The target is an SRPBCC family protein from Fulvivirga.

Target sequence: MKNDKVEESVHRSITVEEPPEKAFEMFVNKFHEWWPQEYTWSQEVLDFIAIEPKQGGRCFERGPNGFECDWGRVIRYEPPYAITFTWQIGLNRDPVPDSDKASIVEVRFEAEDSQTHVQVNHHSFSRHGEGWQQYVAGLASAQGWSWLLDKYAAAFDTQS

Starting binder: VKSKEDFIEYLIQMIQALMFKLFRMLKNGNATEEEVEEIVKKLYELLEELYKADPDNEFYDREMPEAKDLKEEVKEEMAR

All structures and effects here come from comparing computed predictions of the interface, and none is measured.

Q: Is the Q13Y, F20M variant predicted to bind the target worse than the reference (the best design so far)?

A: Yes, worse. Both mutations lie in the binder's first helix, where Q13 hydrogen-bonds to target Q88 and F20 rests against target W41, F67, C69, D94 and P95. The variant has no reliable pose. That largely nonpolar patch may suit a ring better than flexible methionine, but either mutation could be responsible.

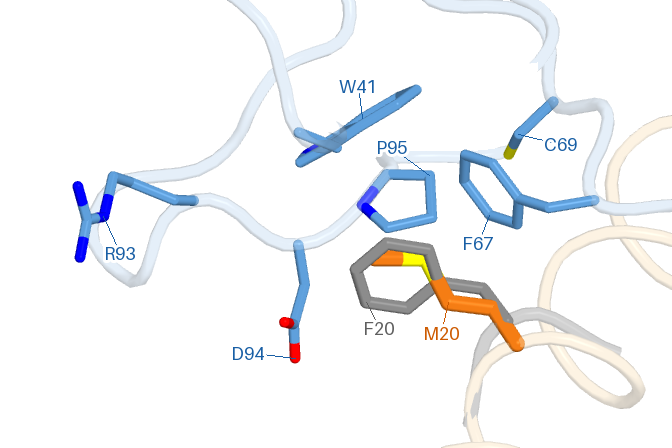
F20M overlaid on the reference pose near target W41, F67 and P95, with the old side chain gray, the new one orange and target residues blue. Throughout, dashed lines are the polar contacts of just the one model drawn; the text goes by what most predictions agree on, which may be fewer bonds.

Q: Which direction does predicted binding move with Q13A and Q16N?

A: Downward, with no dependable placement of the binder. Alanine cannot form the hydrogen bond to target Q88, and asparagine may be too short to reach the backbone of target D70 as binder Q16 does.

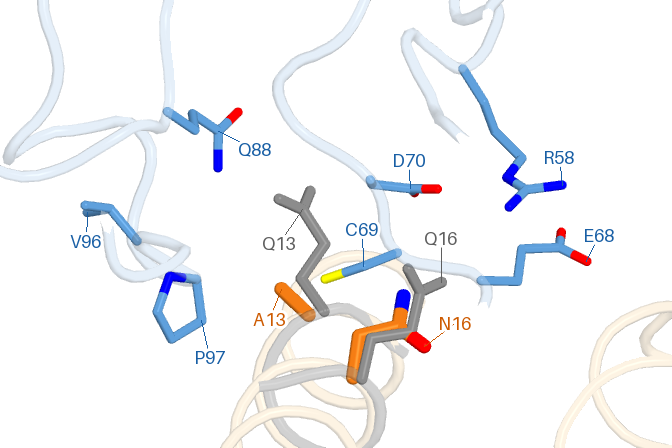
Q13A and Q16N overlaid on the reference pose near target D70, Q88 and P97.

Q: Does the F20Y, E66N variant enhance predicted binding?

A: No, it reduces it, and the pose is uncertain. Tyrosine adds a hydroxyl to the ring beside target W41, while binder E66, in the third helix, has no stable contact to lose. The contacts leave the drop unexplained.

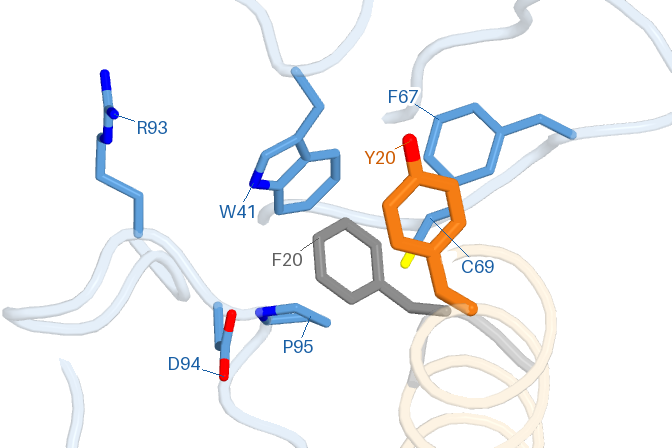
F20Y overlaid on the reference pose near target W41, F67 and D94.

Q: Do E9W, Y10N and F23A leave the target bound more firmly in the model?

A: No, less firmly, and no convincing pose emerges. In the reference, binder E9 forms a salt bridge with target R73, Y10 lies against target P97 and D98, and F23 meets target F67. Removing the acid and both rings plausibly costs charge pairing and nonpolar contact together.

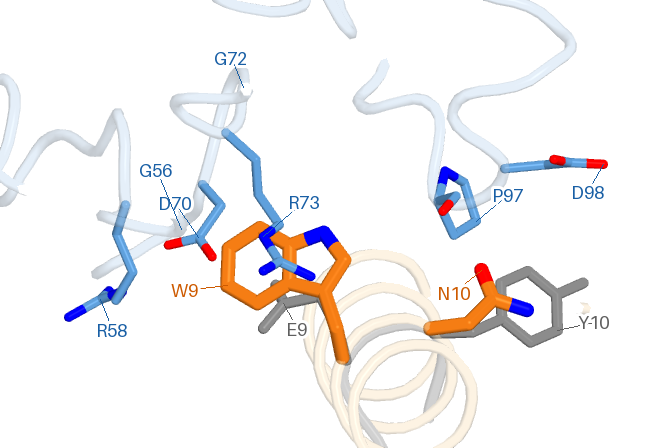
E9W and Y10N overlaid on the reference pose near target R73, P97 and D98.

Q: What do F20Y and E63Y do to the predicted strength of the complex?

A: They strengthen it, and this variant becomes the reference. Binder Y20 keeps the contacts with target W41, F67, D94 and P95, though not C69. In the third helix, Y63 only grazes target E68, but it replaces an acid that sits close to that acid. Binder F23 loses target F67, and binder R62 leaves target R58. Since F20Y fares worse alongside E66N, relief of repulsion at 63 is a plausible contributor, though neither mutation is tested alone.

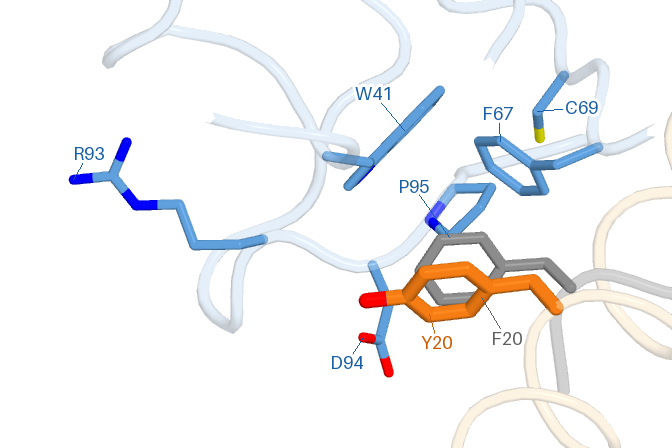
F20Y among target W41, F67, D94 and P95.

Q: Is the Y10M, Q16K, R62N variant a predicted upgrade?

A: No, a large downgrade, without a trustworthy pose. It gives up the binder's Y10 ring against target P97, the Q16 hydrogen bonds to target D70, and the R62 salt bridge with target E68. Lysine could in principle pair with D70, but nothing shows that it does.

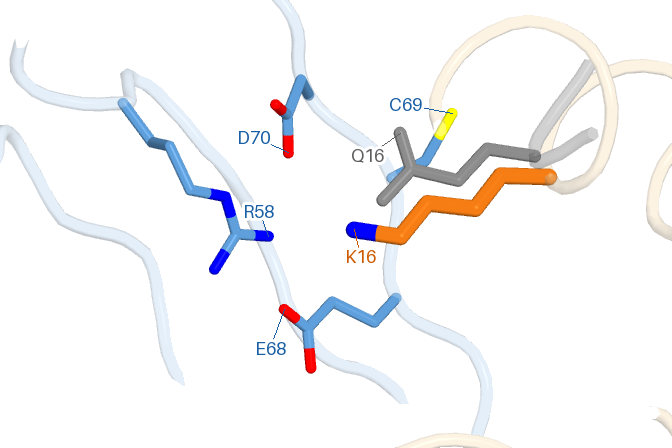
Q16K overlaid on the reference pose near target E68, C69 and D70.

Q: Is the Y10D, Q13E, F59S variant expected to bind worse than the reference?

A: Yes, far worse, and its placement is unresolved. Binder Y10 touches target D98 and binder Q13 touches target D70, so the new acids may be repelled. F59S also removes a third-helix ring that lies against target R58.

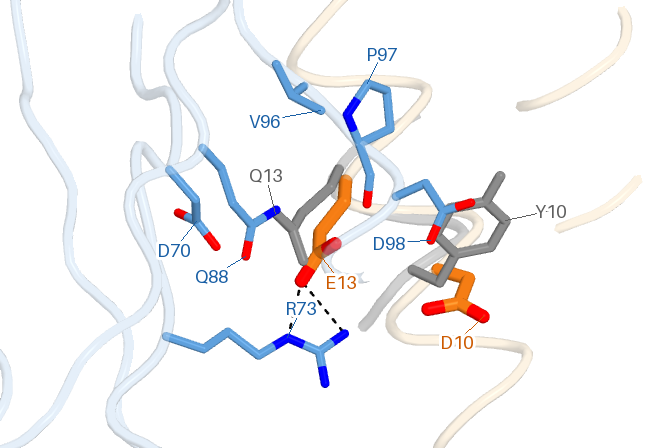
Q13E and Y10D with target D70, Q88, P97 and D98.

Q: Which way does computed binding move with M14A, Q16G and R24K?

A: Sharply upward, making this the new reference. Binder A14 only brushes target P97. G16 gives up the hydrogen bonds to target D70 and just skims target F67, E68 and C69. K24, like the arginine it replaces, scarcely reaches target D94.

The gains appear elsewhere: binder M19 now meets target F67, and binder F23 meets target S42 and F67, although binder E9 loses its salt bridge and Y10 loses target D98. Smaller side chains may let the first helix settle more snugly, but no single mutation can be credited.

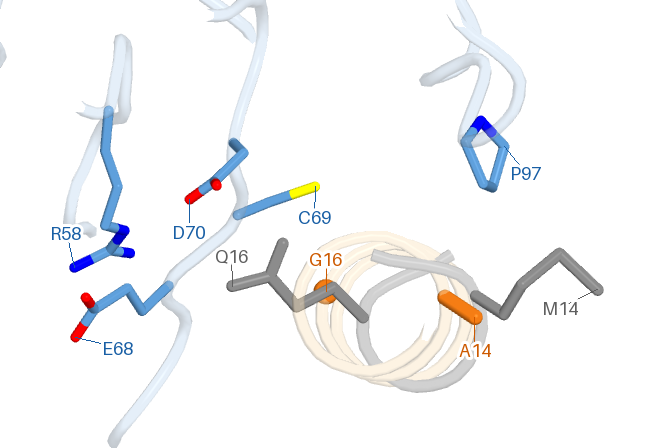
Q16G and M14A near target E68, C69, D70 and P97.

Q: Does the G16Y, L26M, E73R variant enhance modelled binding?

A: No, it greatly reduces it, leaving no credible pose. Binder G16 faces the target strand from F67 to C69, where a tyrosine may not fit. Binder L26 and E73 both touch target N65, so those mutations could also matter.

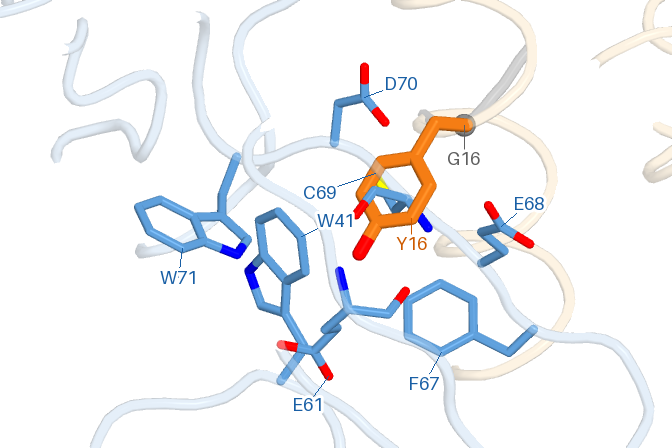
G16Y overlaid on the reference pose near target F67, E68 and C69.

Q: With F23V, D69Q and E73M, is the target predicted to be held more firmly?

A: No, much less firmly, and the pose is doubtful. Binder F23 spans target S42, P64 and F67, a surface valine is probably too short to cover. The other mutations alter third-helix acids beside target N65, which D69 barely reaches and E73 rests against.

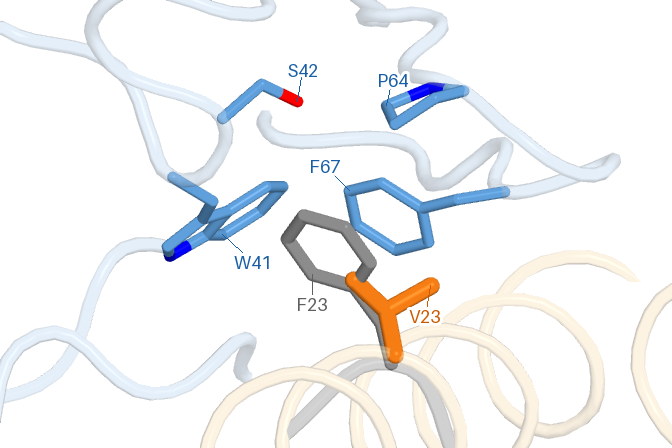
F23V overlaid on the reference pose near target S42, P64 and F67.

Q: What do R62L and Y63E do to the computed strength of the complex?

A: They weaken it greatly. The binder adopts a different pose, with neither position in steady contact. Lost are the salt bridge from binder R62 to target E68 and, from binder Y63, a hydrogen bond to target R58 and packing on E68. Removing a positive charge and adding a negative one near E68 is probably unfavorable.

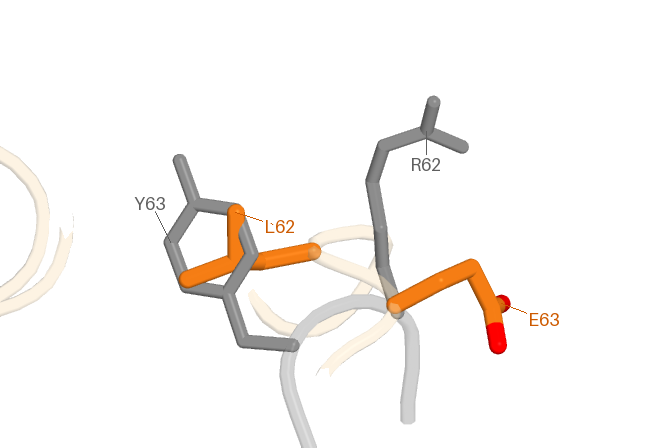
R62L and Y63E, with the old binder overlaid on the new pose and no target residue close enough to draw.

Q: Are E9D, Q13N and D69N an upgrade in the prediction?

A: Yes, an upgrade, and the reference now carries them. Binder D9 restores the salt bridge with target R73 and adds a hydrogen bond to it through the backbone. N13 hydrogen-bonds to R73 in place of target Q88 and stays against target P97. Binder Y10 regains target D98, and A14 closes on P97, while N69 remains marginal at target N65. The shorter polar side chains seem well matched to R73, though their effects are not separated.

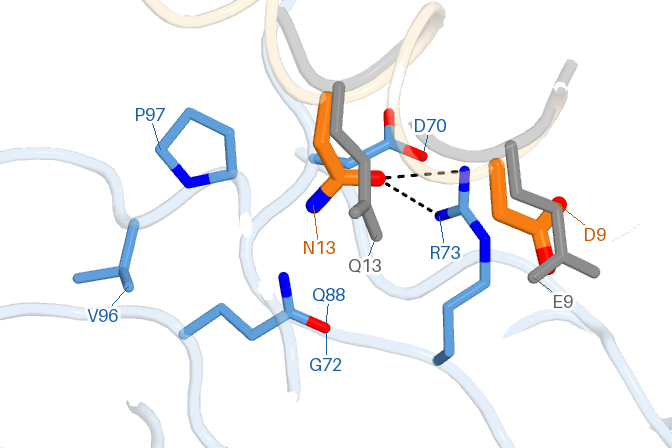
Q13N and E9D with target R73, Q88 and P97.

Q: Is the A17I, E66R, E73Q variant predicted to be a worse binder than the reference?

A: Yes, far worse. Binder I17 keeps target P95 and P97, and Q73 keeps target N65. Binder R66 gains a salt bridge with target E68 and hydrogen bonds to the backbone of target G66 and F67, but approaches the like-charged target R62. Meanwhile, binder Y10 and A14 lose target P97, and Y10 loses D98, although N13 gains a hydrogen bond to P97's backbone. Bulkier isoleucine may be prying the helix off this loop.

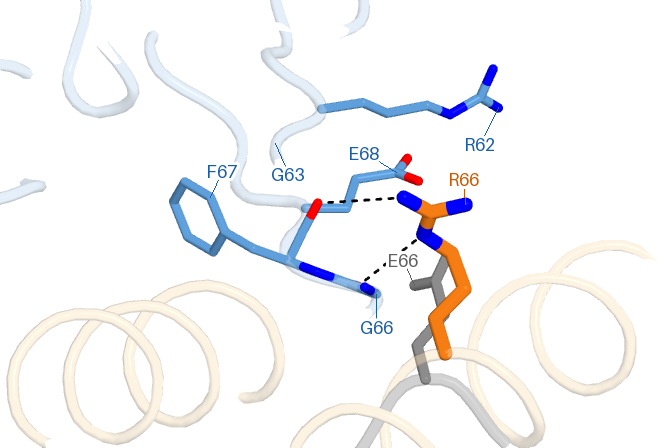
E66R among target R62, G66, F67 and E68.

Q: In which direction do M19Q, E45D and K75M move expected binding?

A: Downward. Binder Q19 stays on target F67 and adds a hydrogen bond to the backbone of target E68, while binder positions 45 and 75 make no lasting contact before or after. Binder L26 and L70 stop packing on target N65, and binder E66 on E68. The new bond may not repay those losses and a more polar neighbor for F67.

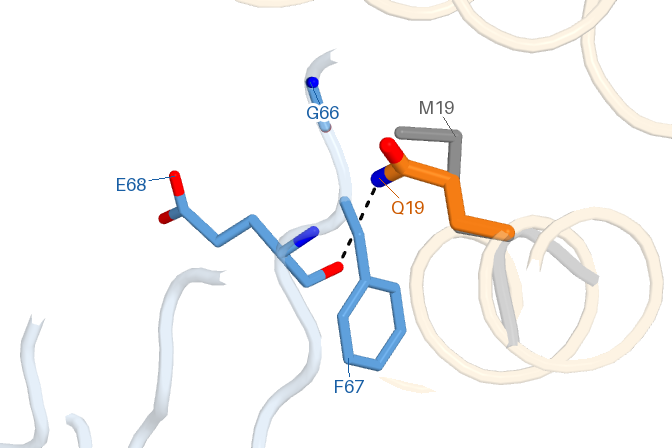
M19Q beside target G66, F67 and E68.

Q: Does the D9E, E66N, L70F variant enhance binding in the model?

A: No, it reduces it greatly. Binder E9 still touches target R73 but loses the salt bridge and hydrogen bond. N66 escapes the like charge of target E68 and hydrogen-bonds to the backbone of target G66. F70 stays on target N65 but loses leucine's backbone hydrogen bond there and its contact with target F67. Binder Y63 also loses its bond to target R58, so the damage may be spread across both helices.

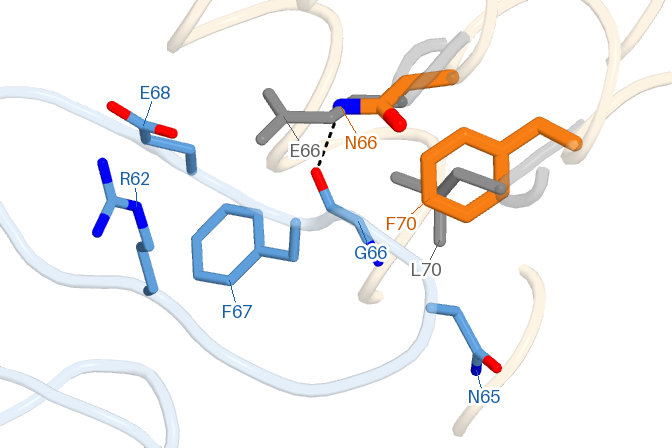
E66N and L70F near target N65, G66, F67 and E68.

Q: Would N13R and Y63E be expected to leave the target more firmly bound?

A: No, far less firmly, with no reliable pose. Binder N13 hydrogen-bonds to target R73, which could repel an arginine. Y63E again removes the hydrogen bond to target R58 and puts an acid by target E68.

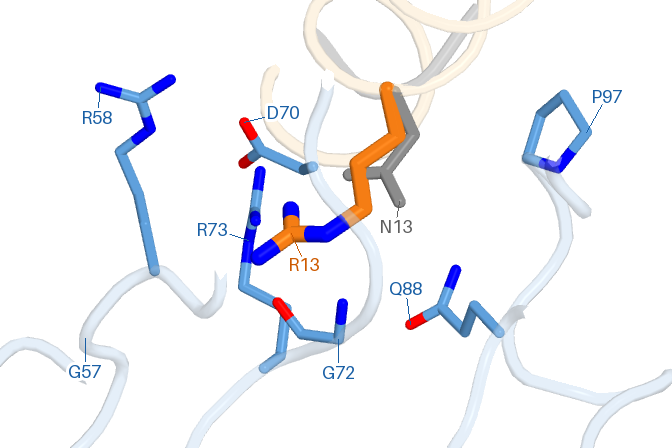
N13R overlaid on the reference pose near target R58, R73 and P97.

Q: What do Y20F, F59R and L70D do to the complex's predicted strength?

A: They weaken it greatly. Binder F20 packs as tyrosine does but cannot hydrogen-bond to target D94, which binder K24 now pairs with. R59 forms salt bridges with target E68 and D70, yet sits near target R58 and R73. D70 of the binder drops leucine's contacts with target N65 and F67, and binder L26 and Y63 also lose ties. The new charge pairs apparently cannot offset the repulsion and lost packing.

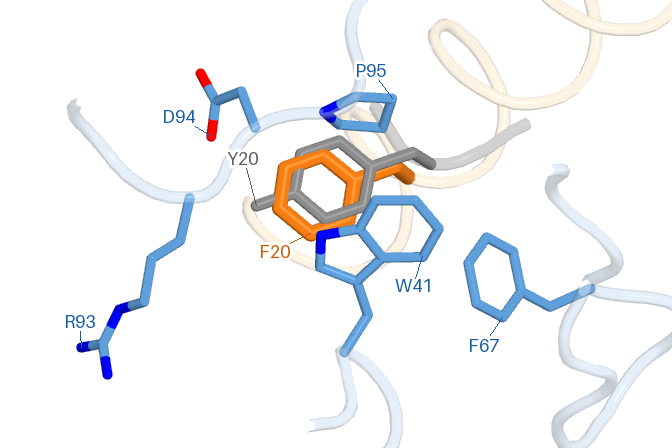
Y20F among target W41, F67, D94 and P95.

The best design overall is the E9D, Q13N, D69N variant, which also carries F20Y, E63Y, M14A, Q16G and R24K. It has a confidently modelled interface and is predicted to bind far better than the start.

Final binder: VKSKEDFIDYLINAIGALMYKLFKMLKNGNATEEEVEEIVKKLYELLEELYKADPDNEFYDRYMPEAKNLKEEVKEEMAR

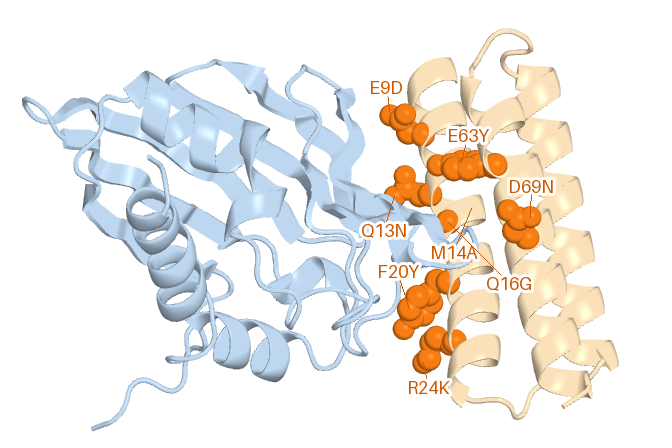
The final complex, with the target pale blue, the binder pale orange and side chains that differ from the start as orange spheres.

The predictions favor a first helix with rings at binder positions 20 and 23 and methionine at 19, gathered around target F67, with Y20 also reaching target W41 and hydrogen-bonding to D94. They favor a ring at 10 against target P97, small residues at 14, 16 and 17, and short polar side chains, D9 and N13, facing target R73.

In the third helix, they favor binder F59 and Y63 against target R58, arginine at 62 for target E68, and leucine at 70 to join binder L26 and E73 around target N65.

They disfavor bulk at binder positions 16 and 17, an acid at 63, a charge at 13, and trading nonpolar packing for extra polar bonds. Because every variant combines mutations, each single-position preference remains an inference.